Side-chain swaps in an antibody against a Helicobacter iron transport protein

A surface that mixes charged loops with greasy strands poses a double problem: a binder must cover the nonpolar side chains while finding partners for the charges it takes out of water. Here that surface belongs to putative Fe(2+) transport protein A from Helicobacter, and the binder is an antibody Fv, a pair of heavy and light variable domains. All structures and binding effects described here are computed, not measured.

Target sequence: MTLNEAIKDKVYEIVEIANCDEALKKRFLSFGIHEGVQCILLHYSMKKATLSVKINRIQVALRSHEAQYLVIKESV

Starting design: VH: QVQLVQSGAEVKKPGASVKVSCKASGYTFTGWAIHWVRQAPGQGLEWMGRIIPIDGDTKYAPRLQDRVTMTRDTSTSTVYMELSSLRSEDTAVYYCARFGEGILEYWGQGTTVTVSS VL: DVVMTQSPLSLPVTLGQPASISCKSSQSLDLSDDGGILNWFQQRPGQSPRRLIYWASRRASGVPDRFSGSGSGTDFTLKISRVEAEDVGVYYCMQDLEDPYTFGQGTRLEIK

Co-folded model of the target and the binder:
């Protein structure tokens, strides 16, 4: 499953960054998004086009179409 | 069996504070956010905010943010909601909930808080 | 805040007949191409609320298939195909697209 399909308020682990363009890969890495990182979908953004996601101690905004490249599994 | 068990009913005077507890069991406490929702007598539901127990991060409804504090104790798997400067309109049943999509969602039994002079 | 408006507020229904509840939001609840971020809750007398529907039309697990949700944008509907005695209670729509989460006023379903 992908982060775009996550259950809100549940902790997941990122197991793969699926094939996406290099710019998006670099953006993910700059947020500290990599295999093994825990994440939680907190809510949708006030602008409606983004997901508010907590990665470790950092809260990031991802567009829903960006989140589809982050493959996740249940952490706990 | 997942359960959220809340503290007992409270009667308070205007201007006082109340602290309601919600003890979680049957799952990994740090694996889910906990929300608080209240319901005044004969009225609808109002979302108060949520806490993420793994690090204690909170988000509050703007109407309440100056008066509400949510905390947790991971050693007892318990969240707390404290509401200060109580008013008569704060009379309500207060629920804690682990939101989910069906069998993954659980609600506490509710805690009645009565604010009267 | 997103204002959620339900109608009717009181809904007397004959057992075995269908029921329909409307919910309108003050702004669109669509998230890109995913449809509306709209939930329906049931609160039976003396009980905590229970989620029936999420994402406007997805039935929560364990919810009977006589419950269905539809709609997008600002207009949403909950339908019960055949009302049973256990369906008595108050029904709330709720949006969790934007903070703060907000509920409709509730619709009291009664058997007449």
């Amino acid at each position: 499953m992908t982060l775009n399909e996550a259950i809100k308020d549940k902790v997941y682990e990122i197991v793969e960054i699926a094939n996406c363009d290099e710019a998006l890969k670099k953006r993910f890495l700059s947020f500290g998004i990599h295999e093994g990182v825990q994440c939680i979908l907190l809510h949708y953004s006030m602008k409606k086009a983004t997901l508010s996601v907590k990665i470790n101690r950092i809260q990031v905004a991802l567009r829903s179409h960006e989140a589809q490249y982050l493959v996740i599994k249940e952490s706990v | 069996q997942v359960q959220l068990v809340q503290s007992g009913a409270e009667v308070k005077k205007p201007g006082a504070s109340v602290k309601v507890s919600c003890k979680a069991s049957g799952y990994t406490f740090t694996g889910w956010a906990i929300h608080w929702v209240r319901q005044a007598p004969g009225q609808g539901l109002e979302w108060m905010g949520r806490i993420i127990p793994i690090d204690g991060d909170t988000k509050y409804a703007p109407r309440l943010q100056d008066r509400v504090t949510m905390t947790r104790d991971t050693s007892t798997s318990t969240v707390y909601m404290e509401l200060s400067s109580l008013r008569s309109e704060d009379t309500a049943v207060y629920y804690c909930a682990r939101f989910g999509e069906g069998i993954l969602e659980y609600w506490g039994q509710g805690t009645t808080v009565t604010v009267s002079s | 805040d997103v204002v959620m408006t339900q109608s009717p507020l009181s809904l007397p229904v004959t057992l075995g007949q269908p029921a329909s509840i409307s919910c309108k939001s003050s702004q669109s609840l669509d998230l890109s191409d995913d449809g509306g971020i709209l939930n329906w809750f049931q609160q039976r007398p003396g009980q905590s609320p229970r989620r029936l529907i999420y994402w406007a039309s997805r039935r929560a697990s364990g919810v009977p298939d006589r419950f269905s949700g539809s709609g997008s944008g600002t207009d949403f509907t909950l339908k019960i195909s055949r009302v049973e005695a256990e369906d008595v209670g108050v029904y709330y729509c709720m949006q969790d697209l934007e903070d703060p989460y907000t509920f409709g006023q509730g619709t009291r379903l009664e058997i007449k």

Numbering is sequential along each chain and follows no antibody scheme. Binder residues always carry the word heavy or light, and all others belong to the target.

At the start, the first heavy loop, CDR-H1, lies against the target loop running from I7 to V11. Heavy G31 and heavy A33 form backbone-to-backbone hydrogen bonds with V11 and D9 respectively, and heavy W32 rests on I7, D9 and K10. Salt bridges join heavy D55 to K54 and light D96 to K8, while light L31 and light W55 cover Y44.

The first design swaps heavy I54->L, which would seem to leave predicted affinity higher. At this CDR-H2 position isoleucine only grazes Q38, whereas leucine settles against it. The two are the same size, so branching farther from the backbone probably gives a better fit. Hydrogen bonds also appear elsewhere, from the heavy D55 backbone to R57, light D34 to S45, and light W55 to the Y44 backbone. The swap is kept.

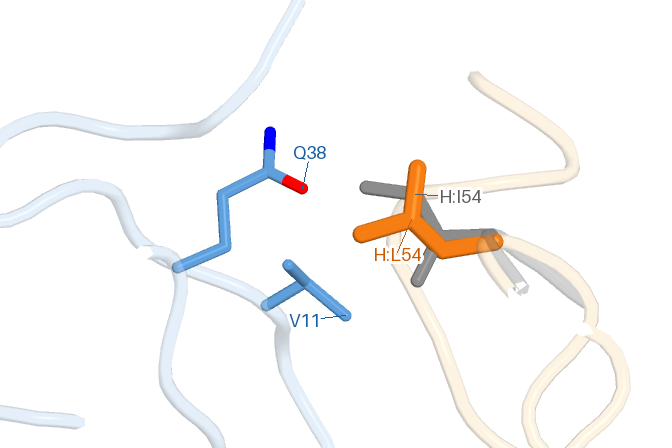
Heavy I54->L near V11 and Q38, with the old binder laid onto the new pose, the old side chain gray, the new one orange and target residues blue. Each close-up shows one of several predicted models, with close polar atoms joined by dashes; the text follows the consensus of the predictions, so the two can differ.

Benchmarked against the best design so far, light Y101->F ranks lower for predicted binding. This CDR-L3 tyrosine brushes K8, L42 and H43, while phenylalanine holds no lasting contact. Only the hydroxyl is removed, which suggests that it helps seat the ring in these partly polar surroundings. Tyrosine stays.

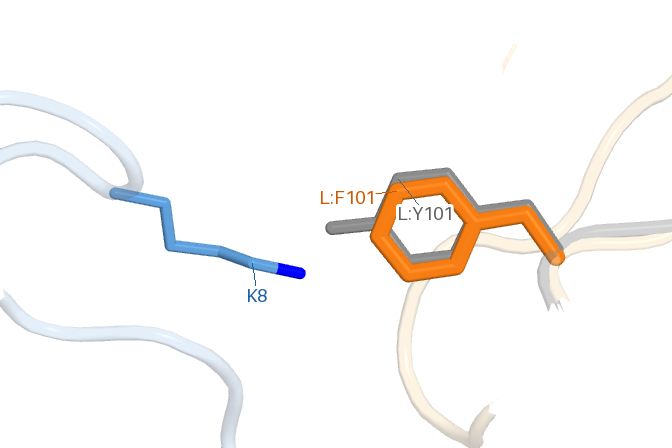
Light Y101->F near K8, with the old binder laid onto the new pose.

With heavy G31->S and heavy E101->A installed, the design is expected to be a far inferior binder. The glycine had bonded to the V11 backbone, and the CDR-H3 glutamate to Y44. The variant cannot be placed reliably on the target, so there are no new contacts to read. Neither swap can be blamed alone, and both are dropped.

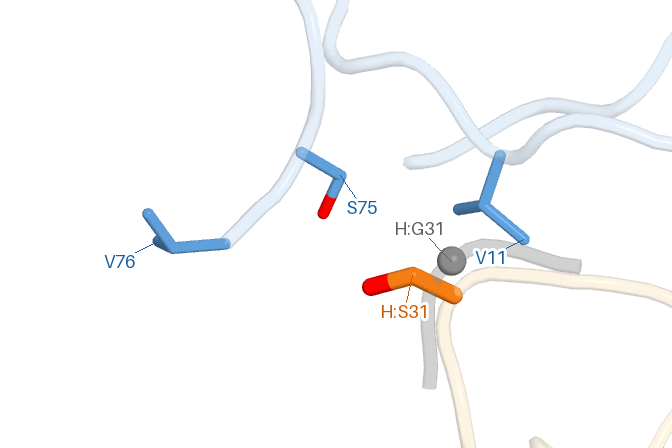
Heavy G31->S with V11, S75 and V76.

For light Y101->I, the computed verdict is strongly detrimental. Isoleucine still skims K8 but no longer reaches L42 or H43, and the binder shifts. Light L97 comes to rest on Y44 and M46, while heavy W32 leaves D9 and heavy D57 loses its salt bridges to K54 and R57. A residue with little direct contact may thus help orient both chains. The swap is discarded.

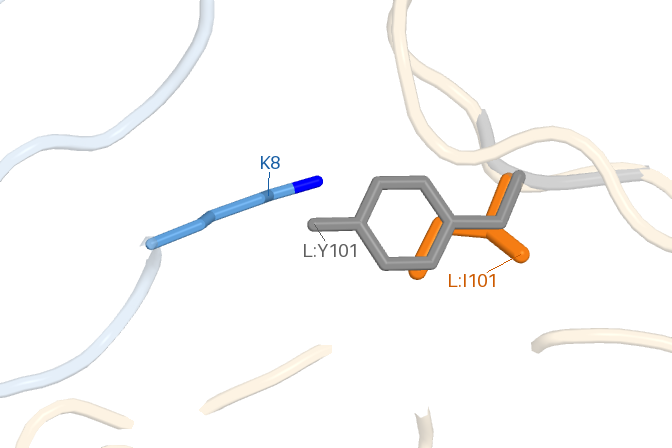
Light Y101->I near K8, with the old binder laid onto the new pose.

Swapping light D34->E together with light Y101->F reduces predicted affinity. The CDR-L1 aspartate hydrogen-bonds to S45 and lies against S45 and K47. Glutamate, with the same charge on a longer arm, finds no stable partner. Phenylalanine does rest on H43 this time, but it is already unfavorable alone, so the glutamate's share of the loss is unknown. Neither is kept.

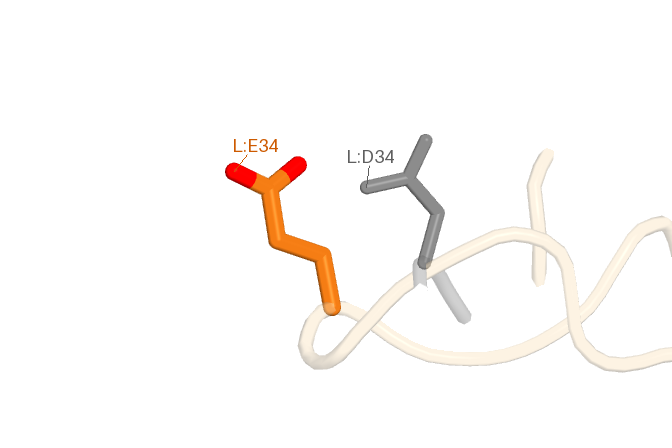
Light D34->E, with the old binder laid onto the new pose and no target residue close enough to draw.

It would seem that heavy W32->Y leaves modelled affinity lower. Tryptophan spans I7, D9 and K10, but tyrosine covers only K10, probably because a single ring offers less surface. The binder moves, bringing heavy L54 onto V11, heavy I103 onto I7 and light L97 onto M46, while breaking the heavy D57 salt bridges and the bond from heavy E101 to Y44. Tryptophan stays.

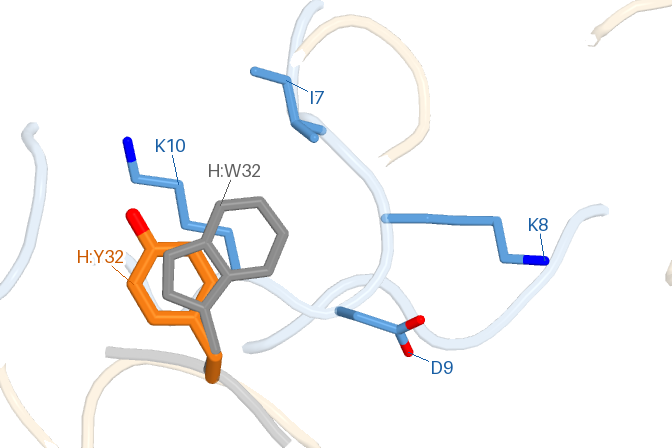
Heavy W32->Y with I7, K8, D9 and K10.

Set against the best design so far, heavy E101->V ranks far lower for predicted binding. Valine cannot make the glutamate's hydrogen bond to Y44, but no dependable pose emerges to show whether that is the cause. A branched, nonpolar residue might equally disturb the shape of CDR-H3. Glutamate is retained.

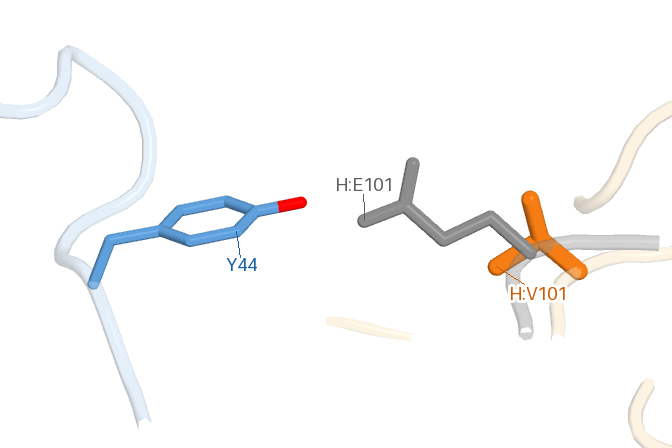
Heavy E101->V near Y44, with the variant laid onto the earlier design's pose.

With heavy W32->Y and light D34->G in place, the design is predicted to be an inferior binder. Tyrosine again gives up I7 and D9, although it now hydrogen-bonds to K10 as well as leaning on it. Glycine has no side chain to offer S45 or K47. The pose changes, separating heavy D57 from R57 and breaking the bonds from heavy E101 and light W55 to Y44. The tyrosine could account for the loss by itself, and both swaps are dropped.

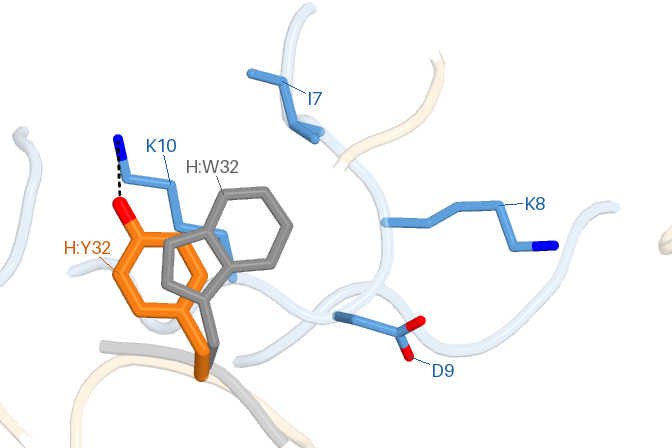
Heavy W32->Y beside I7, K8, D9 and K10.

The computed verdict on heavy G31->L with heavy F99->N is strongly detrimental. Leucine adds bulk where the glycine backbone meets V11, and asparagine replaces a CDR-H3 ring at the edge of D9. No trustworthy complex results, so contacts cannot separate the two effects. Neither swap goes forward.

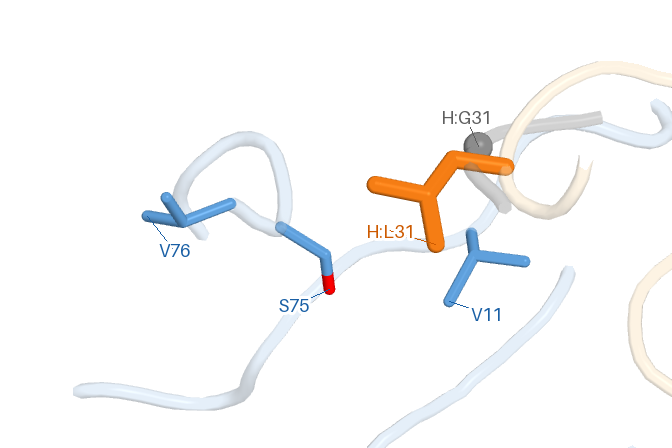
Heavy G31->L with V11, S75 and V76.

Combining heavy W32->N with light Y101->Q sharply reduces predicted affinity. Polar amides replace both the ring lying across I7, D9 and K10 and the ring near K8, L42 and H43. The variant's position on the target is uncertain, but lost aromatic surface would fit the earlier results at both sites. The pair is rejected.

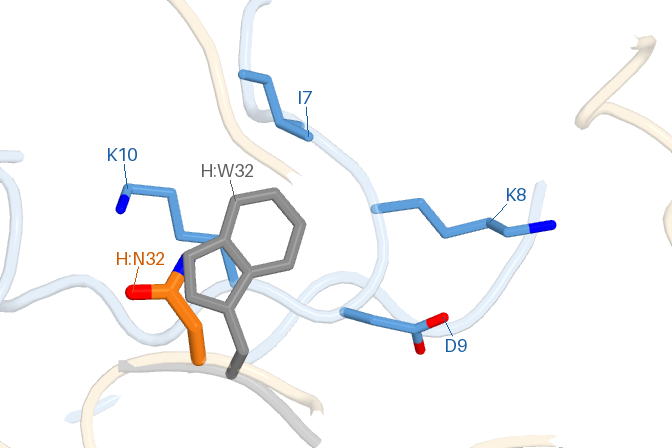
Heavy W32->N with I7, K8, D9 and K10.

The swap light I37->D would seem to leave predicted affinity higher. In CDR-L1, isoleucine makes glancing contact with Y44 and S45, and aspartate only with Y44. Nearby, light D30 comes against K47, but light D34 lets go of S45 and heavy E101 loses its bond to Y44. These contacts do not explain the gain. They do suggest that the bond to Y44 is dispensable, so heavy E101->V probably suffers for another reason. Light D37 is carried forward with heavy L54.

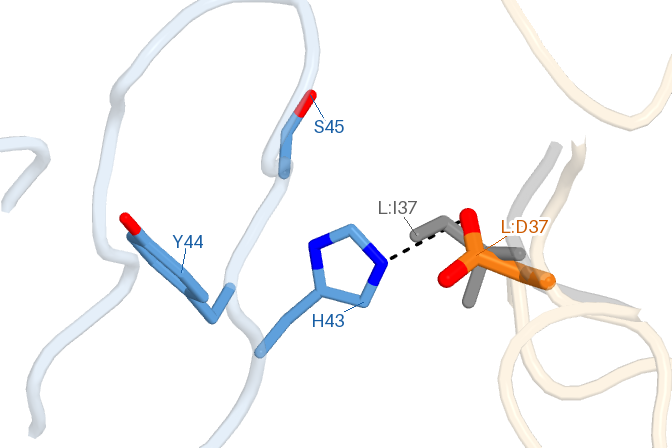
Light I37->D with H43, Y44 and S45.

Benchmarked against this new best design, light D33->Q ranks about equally for predicted binding. Neither residue engages the target consistently, which may be why removing this CDR-L1 charge matters so little. Aspartate stays.

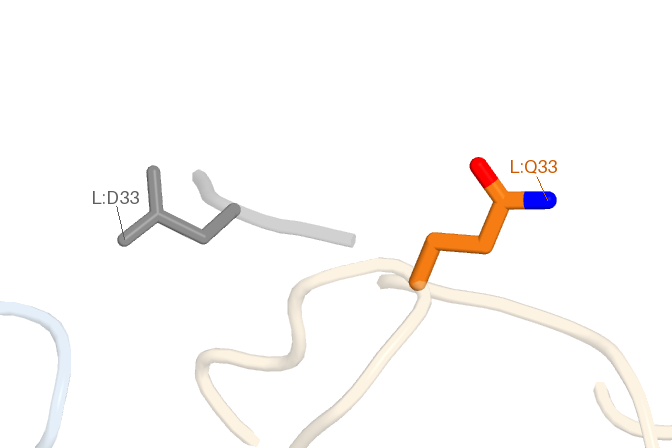
Light D33->Q, with the old binder laid onto the new pose and no target residue close enough to draw.

With heavy G31->I and heavy W32->K installed, the design is expected to be a much poorer binder. Isoleucine preserves the backbone bond to V11 and adds contact with S75. Lysine lies along D9 and K10 and bonds to the K8 backbone, but gives up I7. The binder shifts, and light D30 leaves K47. A positive charge beside K8 and K10 may be unwelcome, though the pairing prevents a firm assignment. Both are dropped.

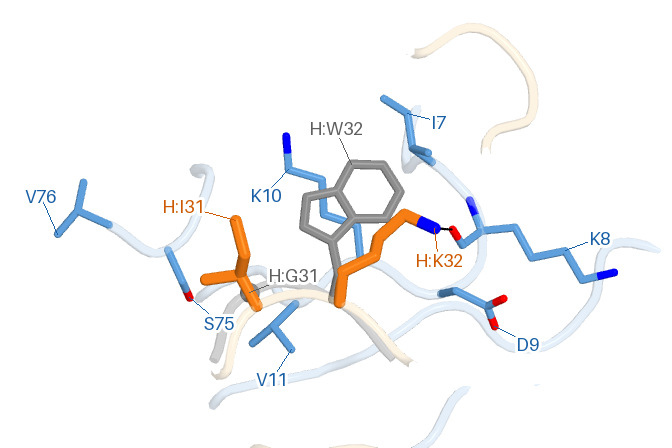
Heavy W32->K and heavy G31->I with I7, K8, D9, K10, V11, S75 and V76.

For heavy G31->N, the computed verdict is detrimental. Asparagine keeps the backbone bond to V11, rests on S75 and hydrogen-bonds to the S75 backbone, so added contacts plainly need not mean a better design. Perhaps the loop needs a backbone shape that glycine adopts most easily, which would also fit the designs carrying serine, leucine or isoleucine here. Glycine stays.

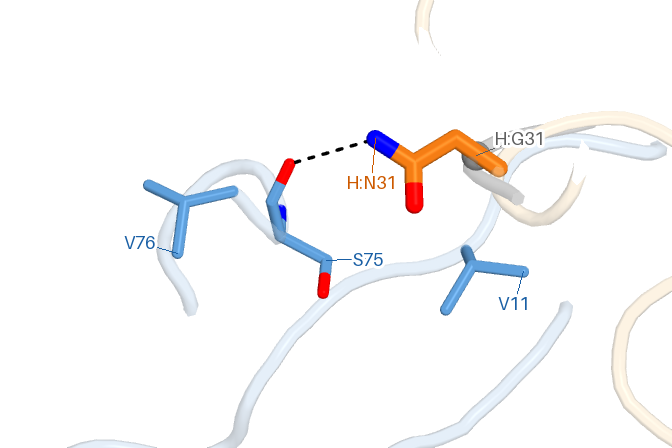
Heavy G31->N with V11, S75 and V76.

The light D37->P swap greatly reduces predicted affinity. The faint contact with Y44 disappears and the binder resettles: light L31 meets Y44 and M46, while light D30 leaves K47 and light W55 leaves M46. Proline restricts the backbone and lacks an amide hydrogen, so a distorted CDR-L1 is a plausible cause. Aspartate is retained.

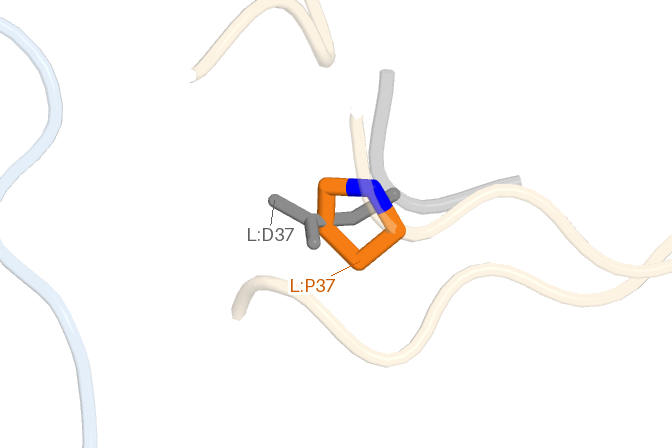
Light D37->P, with the old binder laid onto the new pose and no target residue close enough to draw.

It would seem that heavy W32->Y with light G36->S leaves modelled affinity lower. Neither glycine nor serine at this CDR-L1 position holds on to the target. Tyrosine once more keeps only K10, with heavy I103 moving onto I7. The result resembles that of tyrosine alone, with no sign of rescue by serine, and neither is kept.

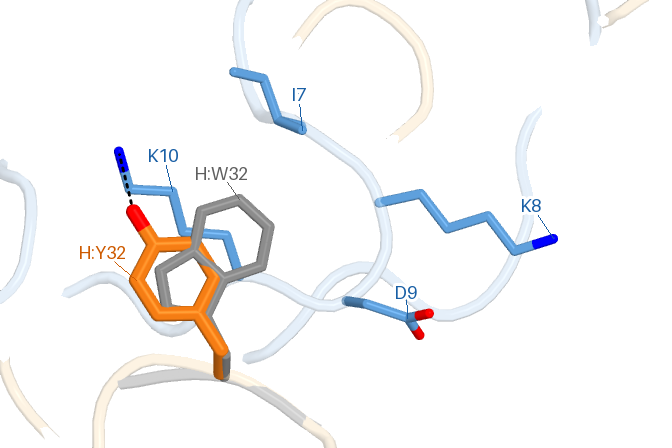
Heavy W32->Y alongside I7, K8, D9 and K10.

Compared with the best design so far, light D96->Y ranks lower for predicted binding. The CDR-L3 aspartate forms a salt bridge with K8, whereas tyrosine merely lies against it, and light D30 also loses K47. A ring can cover a lysine's carbon chain but cannot cancel its charge, which likely explains the loss. Aspartate stays.

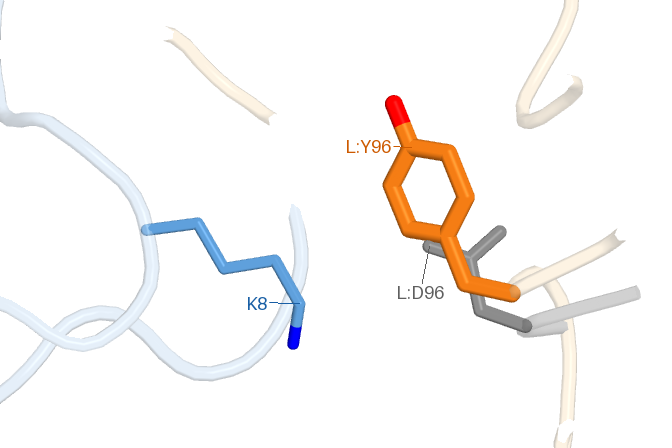
Light D96->Y with K8.

With heavy A33->I and heavy F99->G installed, the design is predicted to be a superior binder. Isoleucine retains alanine's backbone bond and packing with D9, and also reaches the nonpolar strand residue I40. Glycine, like the phenylalanine before it, is only marginally in touch with D9. Removing the ring may make room for isoleucine, but neither swap is tested alone, so the credit belongs to the pair. Both are kept.

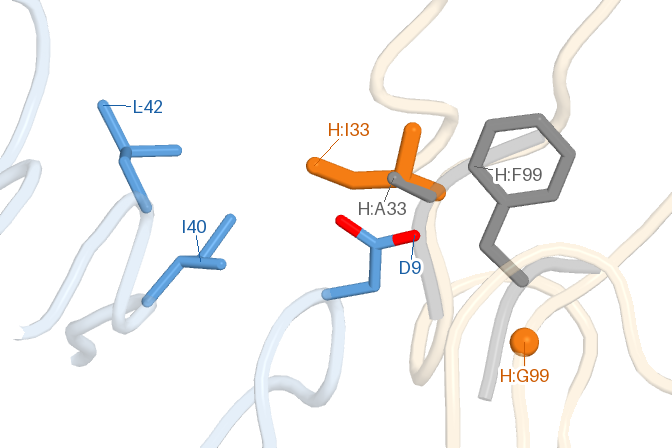
Heavy A33->I and heavy F99->G with D9, I40 and L42.

The best design overall carries heavy A33->I, heavy I54->L, heavy F99->G and light I37->D. It ranks far above the start for predicted binding, and its interface is modelled with confidence.

Final design: VH: QVQLVQSGAEVKKPGASVKVSCKASGYTFTGWIIHWVRQAPGQGLEWMGRIIPLDGDTKYAPRLQDRVTMTRDTSTSTVYMELSSLRSEDTAVYYCARGGEGILEYWGQGTTVTVSS VL: DVVMTQSPLSLPVTLGQPASISCKSSQSLDLSDDGGDLNWFQQRPGQSPRRLIYWASRRASGVPDRFSGSGSGTDFTLKISRVEAEDVGVYYCMQDLEDPYTFGQGTRLEIK

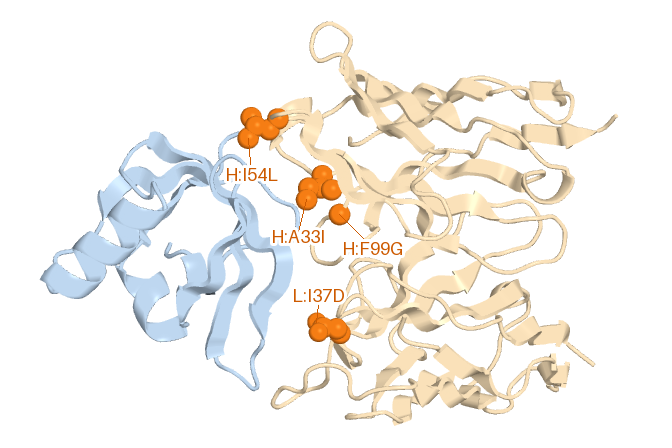
The whole final complex, with the target pale blue, the binder pale orange and side chains that differ from the start as orange spheres.

The predictions favor a binder that pairs its CDR-H1 backbone with D9 and V11, with glycine at heavy 31, a broad tryptophan at heavy 32, and isoleucine at heavy 33 accompanied by glycine at heavy 99. They prefer leucine at heavy 54, against V11 and Q38, and an acid at light 96 to meet K8. Other contacts in the final model go untested by swaps: heavy T28 on V76, heavy H35 bonded to D9, heavy I52 on I40 and K54, heavy D55 and heavy D57 paired with K54, light D30 now bonded to S45, and light S32 on M46.

The predictions also favor aspartate at light 37, tyrosine at light 101 and glutamate at heavy 101, although these end up with little direct contact. They argue against adding a side chain at heavy 31, shrinking the rings at heavy 32 or light 101, placing valine at heavy 101 or proline at light 37, and trading the salt bridge to K8 for aromatic packing.